# Fitting a minibinder to the strands of CGEA

A phenylalanine, set between a glycine and a valine on a strand of the Bacillus protein CGEA, marked the site for this 93-residue minibinder. All structures and effects on binding described here were computed, not measured.

Target sequence: MFLWICKSSICRQFSNIPLGTIITVVGKSGFVYGPAKLTNFNKKTGIVTLEEEALPSPNVTNVIQINCKCVESIITAKD

Starting binder: DNALFLAIIKVESKKNYVIVKALQLSSGVFILTIQLNSNPVPFRAKSAREILDFFRKEIEKARKISPEGARLMQEAYEKLEREFIKNGLLPPQ

This is the structural model for those sequences.
Amino acid sequence: MFLWICKSSICRQFSNIPLGTIITVVGKSGFVYGPAKLTNFNKKTGIVTLEEEALPSPNVTNVIQINCKCVESIITAKD
Amino acid sequence: DNALFLAIIKVESKKNYVIVKALQLSSGVFILTIQLNSNPVPFRAKSAREILDFFRKEIEKARKISPEGARLMQEAYEKLEREFIKNGLLPPQ
């Protein structure tokens, strides 16, 4: 996977989103993550942590970790 | 980017679940993820009609492997179609 185009701009956007914000993330492969709570962003590794709270029964909360270099779009419901 | 439209549809039975996520980016591009159990399938299109056409094809594929899964996918499809109509992305039937 080649991520050279997205690595500075999209990763910086995560730094500007307050933790606890509900966001939806579109990956470069086309997968959609979220809506989920942004619970962590490690600026050194680029690892974004999301928690999905609205999952199927039995109400399992998933922790999603993705590299910000693999992100195409960040969508906030209230912008 | 901001989304012009976002729908999350969840349909489940005792043994299976379907999660469908559909959104329209500000560019106008539609993004779809159809997940049957642990198997998500992504799709990108320029119209809601193309999204539904792809979804129908995936339902037909699923019918040959998991009739119950396909039934849940059909239910999710119908819900998504209604959301598209409600939001002006498709004309009423």

Each candidate carried substitutions in the binder and was compared with the reference, the best design up to that point.

## The strand around target F31 and the loop at target P56

The first candidate changed I to V at position 31, T to N at position 33 and P to V at position 40. Binder I31 had grazed target V26, G30 and V32, while T33 had hydrogen-bonded to the target's V32 backbone and P40 had rested on target F31.

Predicted binding was much stronger, and this became the reference. Binder N33 bonded to the target backbone at G30 and V32 and lay against F31 and V32. Binder V40 still met target F31, and binder R44 gained backbone bonds to target G27 and K28. Asparagine's amide, both donor and acceptor, plausibly suited the exposed backbone, though its contribution was not isolated.

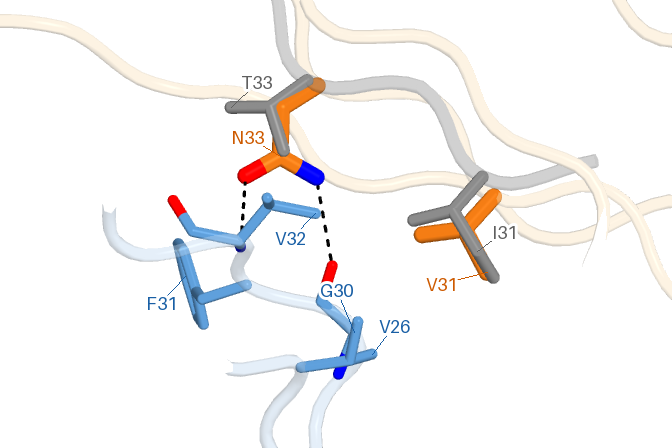
T to N at position 33 and I to V at position 31 beside target V26 and G30 to V32, with old side chains gray, new ones orange and target residues blue. In every panel, a dashed line is a polar contact in that particular model; the discussion ignores those that don't recur across predictions.

Next came E to K at position 12 and K to P at position 14. Binder E12 had brushed target L55 and P56, and K14 had made no lasting contact. A predicted gain followed, and both were carried forward. Neither new residue held a steady contact, so the interface did not explain the gain.

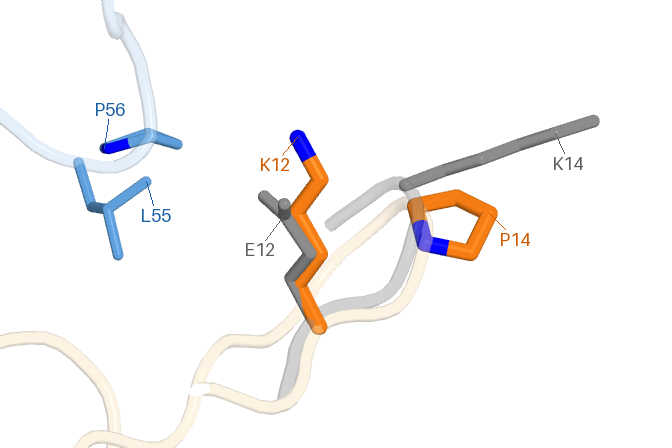
E to K at position 12 and K to P at position 14, with target L55 and P56.

Y to W at position 17 was paired with L to Y at position 23. The tyrosine had lain against target L55 and P56, the leucine against target V32. Predicted binding was weaker. Binder Y23 added a hydrogen bond to target T24, but W17 lost target L55, and binder K21 lost its bond to the target's V32 backbone. The larger rings may have disturbed their strand's fit.

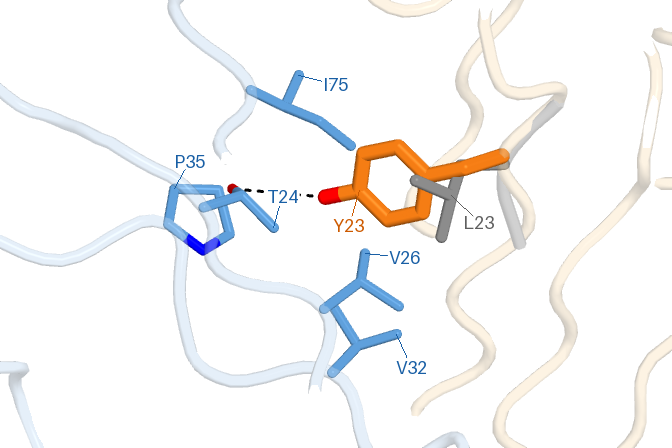
L to Y at position 23 among target T24, V32 and I75.

## The binder's N-terminus and the face of its sheet

One candidate combined N to S at position 2, L to Q at position 6, I to T at position 8 and V to I at position 11. Binder N2 had touched target K78, L6 had grazed target T24, I8 had rested on target P35, and V11 had lacked a steady partner.

The set was predicted to be helpful and became the reference. Binder Q6 hydrogen-bonded to target T24, suggesting that a polar partner suited that threonine. Elsewhere, the binder's D1 backbone gained a bond to target T76, and binder K12 engaged target P56. No single substitution could be credited.

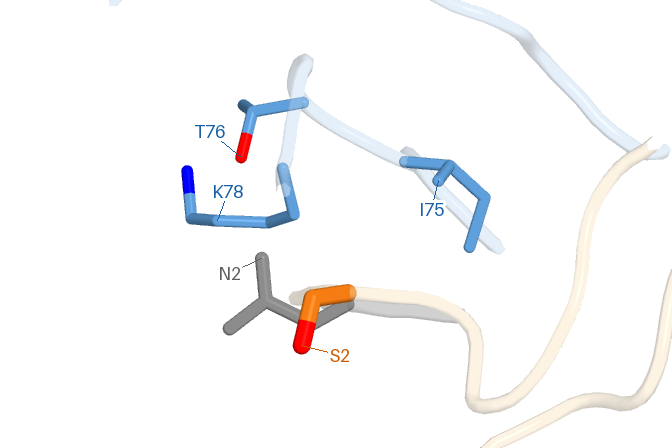
N to S at position 2 near target I75, T76 and K78.

I to F at position 19, K to E at position 21 and P to Y at position 42 followed. Binder I19 had touched target L55, K21 had met target V32 and bonded to the G34 backbone, and P42 had covered target G30 and F31. The predicted loss was large, and the binder could not be placed reliably. Added bulk or repulsion from target E52 may have contributed.

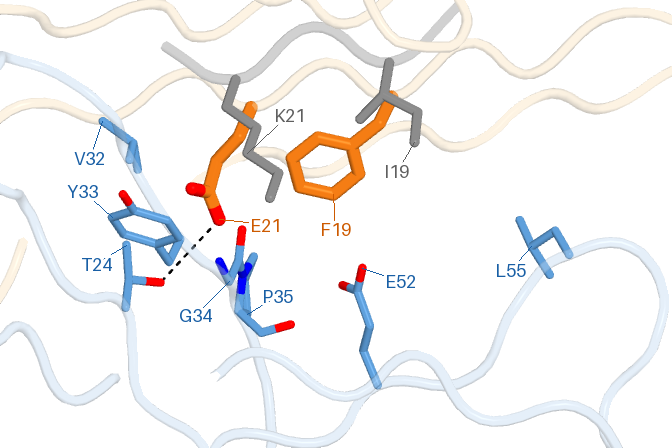
K to E at position 21 and I to F at position 19, with target V32, G34, E52 and L55.

Q to F at position 6 and V to I at position 40 altered the partners of target T24 and F31, respectively. The pair was predicted to be harmful. Binder I40 kept its partner, and F6 lay against target T24 and P35, but that packing apparently did not repay the lost hydrogen bond.

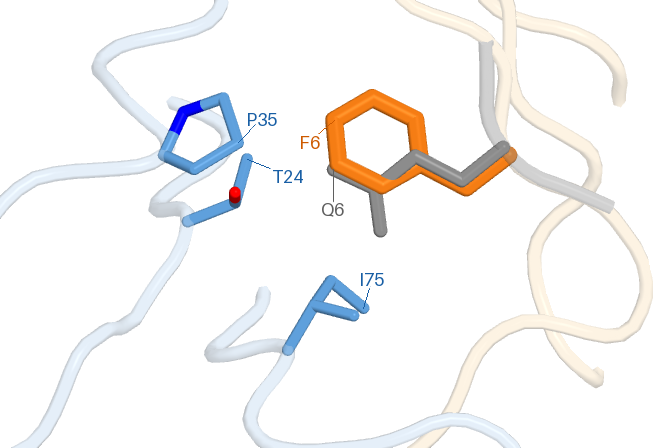
Q to F at position 6 beside target T24, P35 and I75.

## Around target E72 and the G30 backbone

Another candidate changed S to D at position 2, K to R at position 21, V to L at position 40 and R to I at position 44. Binder S2 had touched target K78, K21 target V32 and G34, and V40 target F31. Binder R44 had bonded to the target's G27 backbone and formed a salt bridge with its E72.

Predicted binding was far weaker. Binder R21 gained a salt bridge to target E52, but I44 merely rested on target G30. Losing the polar contacts at position 44 was a likely cause.

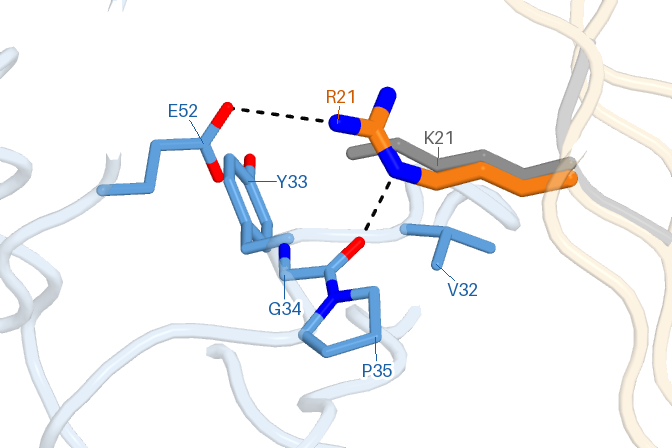
K to R at position 21 near target V32, G34 and E52.

D to I at position 1 and A to D at position 3 came with L to Q at position 25 and R to N at position 44. The binder's D1 backbone had bonded to target T76, A3 and L25 had skimmed the area around target I75, and R44 had held target G27 and E72.

A large predicted loss resulted. Binder Q25 bonded to target E72 and S73, but positions 1, 3 and 44 had no lasting contacts, which probably outweighed the new bonds.

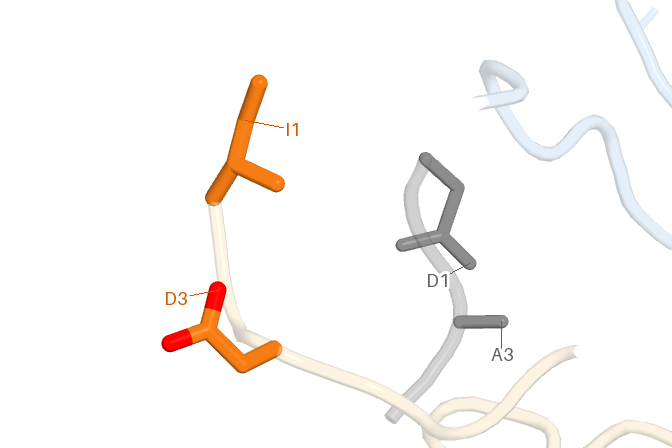
D to I at position 1 and A to D at position 3, with the old binder laid onto the new pose.

N to F at position 33 and V to M at position 40 replaced residues that had touched target F31, the asparagine also bonding to the neighbouring backbone. This was predicted to be very harmful. Both new side chains still met target F31, but phenylalanine could not supply the amide's hydrogen bonds, a likely reason.

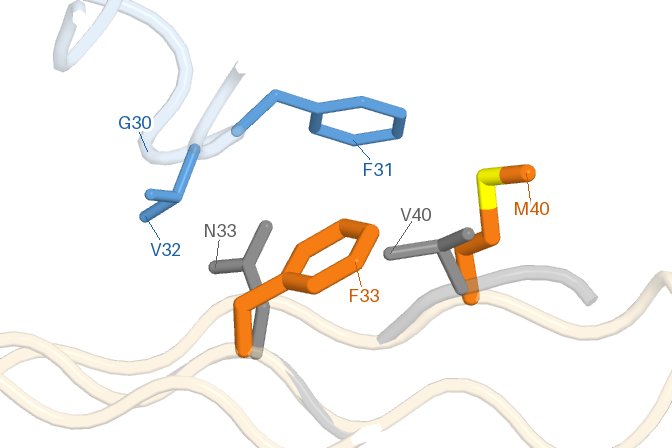
N to F at position 33 and V to M at position 40 beside target G30, F31 and V32.

L to E at position 25 accompanied V to L at position 40. Binder L25 had lightly touched target V26, E72, S73 and I75, and V40 had leaned on target F31. Predicted binding fell sharply, leaving no dependable model of the complex. The new glutamate may have been repelled by target E72.

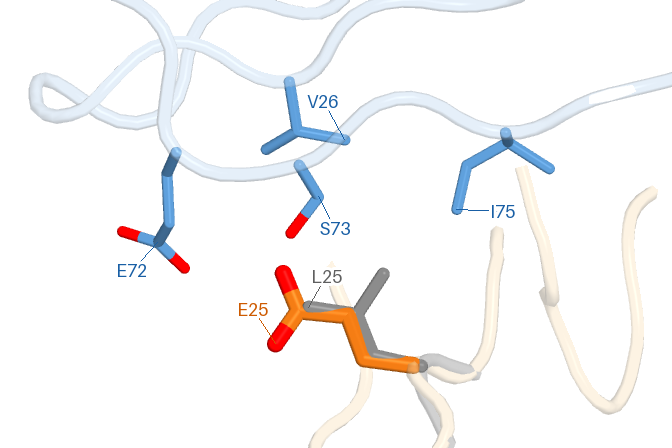
L to E at position 25 near target V26, E72, S73 and I75, with the variant laid onto the earlier pose.

S to N at position 2 and N to Q at position 33 changed the residues facing target K78 and target G30 to V32. The predicted loss was large. Binder N2 had no steady contact, while Q33 kept target V32 but lost G30 and F31. Glutamine's extra carbon may have misplaced the amide.

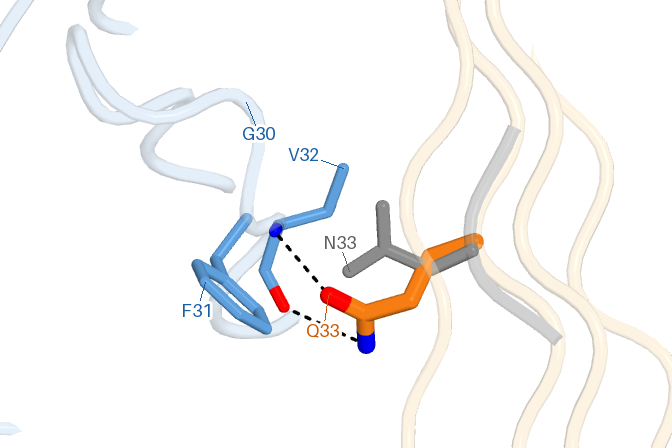
N to Q at position 33 beside target G30, F31 and V32.

## The surface around target T24 and V26

Q to L at position 6, K to P at position 10 and R to K at position 49 were tried together. Binder Q6 had bonded to target T24, K10 had touched target L55, and R49 had lacked a steady partner. Predicted binding weakened. Binder L6 and P10 only grazed their partners, and D1 lost its bonds to target T76, suggesting a loosened first strand and terminus.

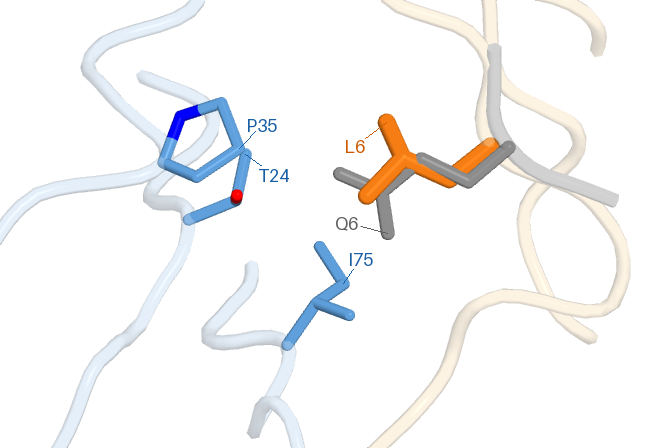
Q to L at position 6 near target T24, P35 and I75.

V to E at position 29 came with V to I at position 31. Only the latter valine had held a steady contact, with target V26. The pair was predicted to be harmless but brought no gain, so the reference stayed. Binder I31 kept that contact, and E29 was apparently tolerated near the like charge of target E72.

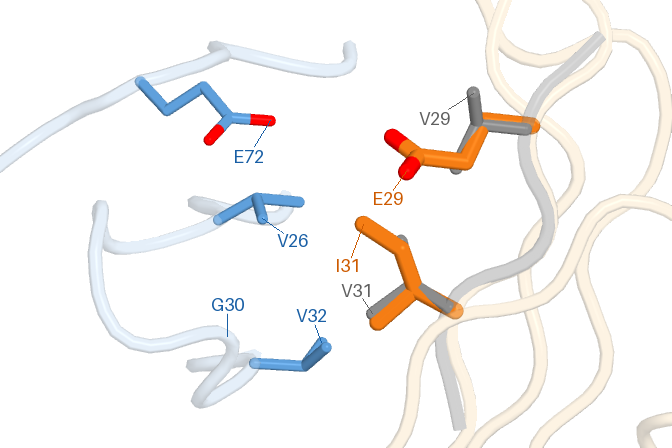
V to I at position 31 and V to E at position 29, with target V26 and E72.

K to R at position 21 and L to Y at position 25 replaced the partner of target V32 and G34 and a leucine lightly touching the area around target E72. Predicted binding was much weaker, with no trustworthy placement. Contacts could not explain this, although every candidate altering either position had fared poorly.

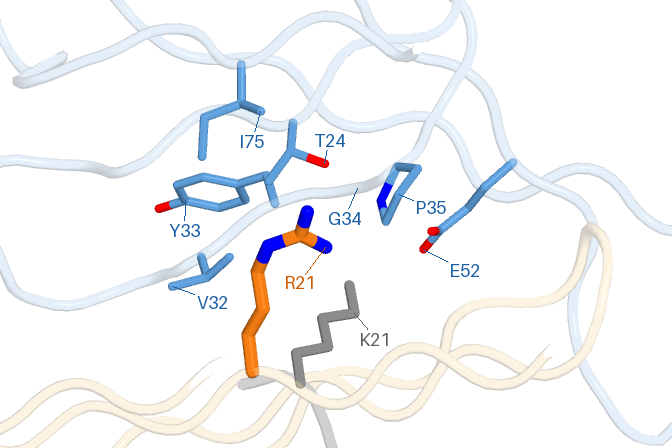
K to R at position 21 with target V32, G34 and E52.

K to L at position 10, L to F at position 23 and V to A at position 40 changed side chains resting on target L55, V32 and F31, respectively. A large predicted loss followed. Those contacts survived, and binder F23 also reached target T24 and I75, but Q6 lost its bond to target T24 and Y17 left target L55. The ring may have crowded the threonine.

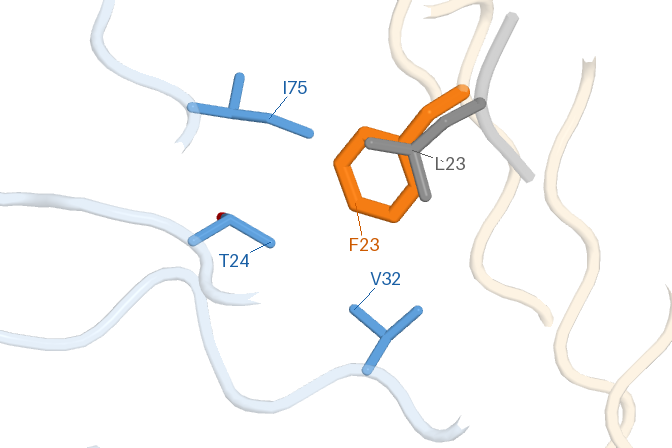
L to F at position 23 among target T24, V32 and I75.

## The binder's first and fourth strands

S to D at position 2, V to F at position 40 and R to L at position 44 replaced the partners of target K78, F31, and G27 and E72. The combination was predicted to be very harmful, and the binder's position became uncertain. Leucine's inability to form a salt bridge offered one explanation.

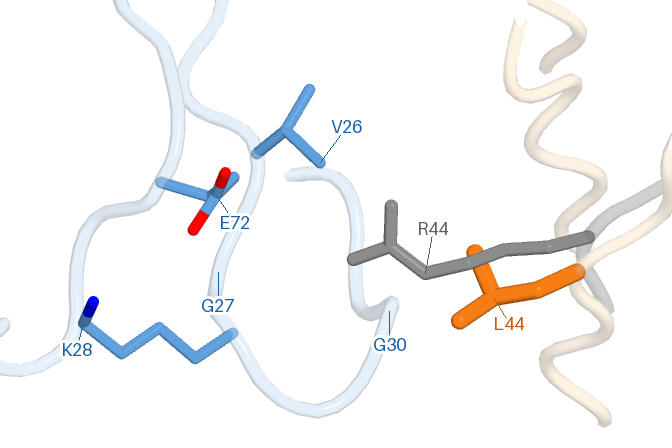
R to L at position 44 near target G27, K28 and E72.

Q to L at position 6 and T to I at position 8 joined I to R at position 11 and V to I at position 31. Binder Q6 had bonded to target T24, T8 had grazed target P35, I11 had lacked a steady partner, and V31 had touched target V26.

Predicted binding was far weaker. Binder R11 bonded to the target's P56 backbone, and binder positions 5 and 9 gained contacts as 6, 8 and 10 lost theirs. Because side chains alternate along a strand, this suggested that the strand had turned its other face to the target.

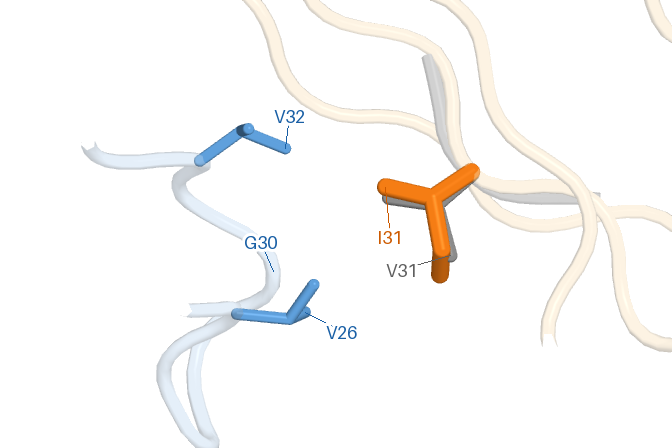
V to I at position 31 beside target V26, G30 and V32.

K to G at position 21 and R to K at position 44 replaced residues bonded to the target backbone at G34 and G27. The predicted loss was large, and no reliable arrangement emerged. Glycine removed a side chain, while lysine kept arginine's charge without its branched hydrogen-bonding group, so either could have mattered.

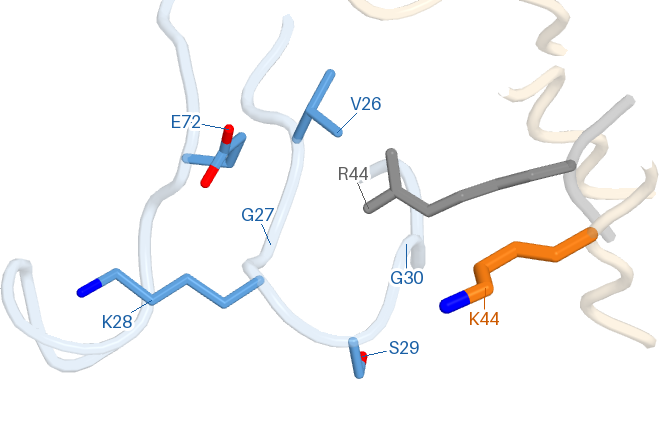
R to K at position 44 near target G27, K28 and E72.

Y to I at position 17, V to S at position 40 and P to L at position 42 altered the tyrosine on target L55 and P56 and the pair against target F31. Predicted binding dropped steeply. The binder shifted, and although S40 bonded to the target's G30 backbone, binder positions 10, 12 and 17 lost the target's L55 and P56. Releasing that loop was probably costly.

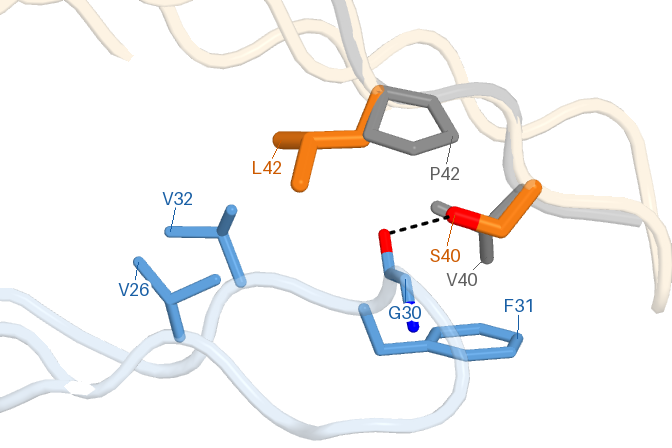
P to L at position 42 and V to S at position 40 near target G30 and F31, with the old binder laid onto the new pose.

## The whole interface

The best design was the fourth candidate, which also carried the substitutions of the first and second. Its predicted binding was much stronger than the starting binder's, and its interface was modelled with confidence.

Final binder: DSALFQATIKIKSPKNYVIVKALQLSSGVFVLNIQLNSNVVPFRAKSAREILDFFRKEIEKARKISPEGARLMQEAYEKLEREFIKNGLLPPQ

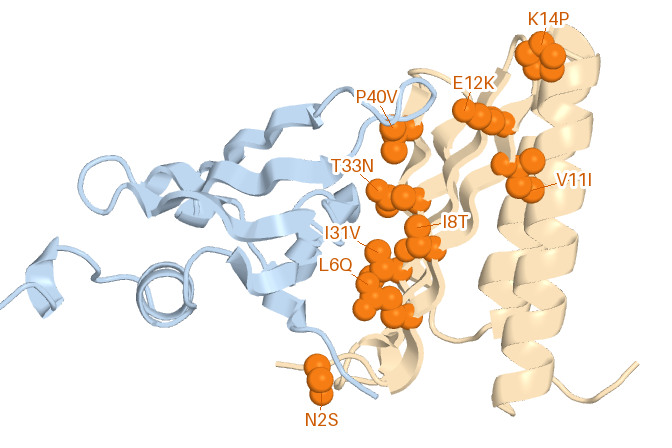
The final complex, with the target pale blue, the binder pale orange and side chains differing from the start as orange spheres.

The predictions favored side chains that hydrogen-bonded to CGEA's backbone: asparagine at binder position 33 for target G30 and V32, lysine at 21 for target G34, and arginine at 44 for target G27, with a salt bridge to target E72. They also favored compact packing, with binder V40 and P42 on target F31 and binder L23 on target V32. Either valine or isoleucine served at position 31.

At the margins, the preferred design placed Q6 on target T24, the D1 backbone on target T76, and K10, K12, Y17 and I19 around target L55 and P56. Since substitutions came in groups, the cautions remained inferences. The predictions disfavored aromatic rings at binder position 23, hydrophobic residues at 6, longer side chains at 33, and replacing binder K21, L25 or R44.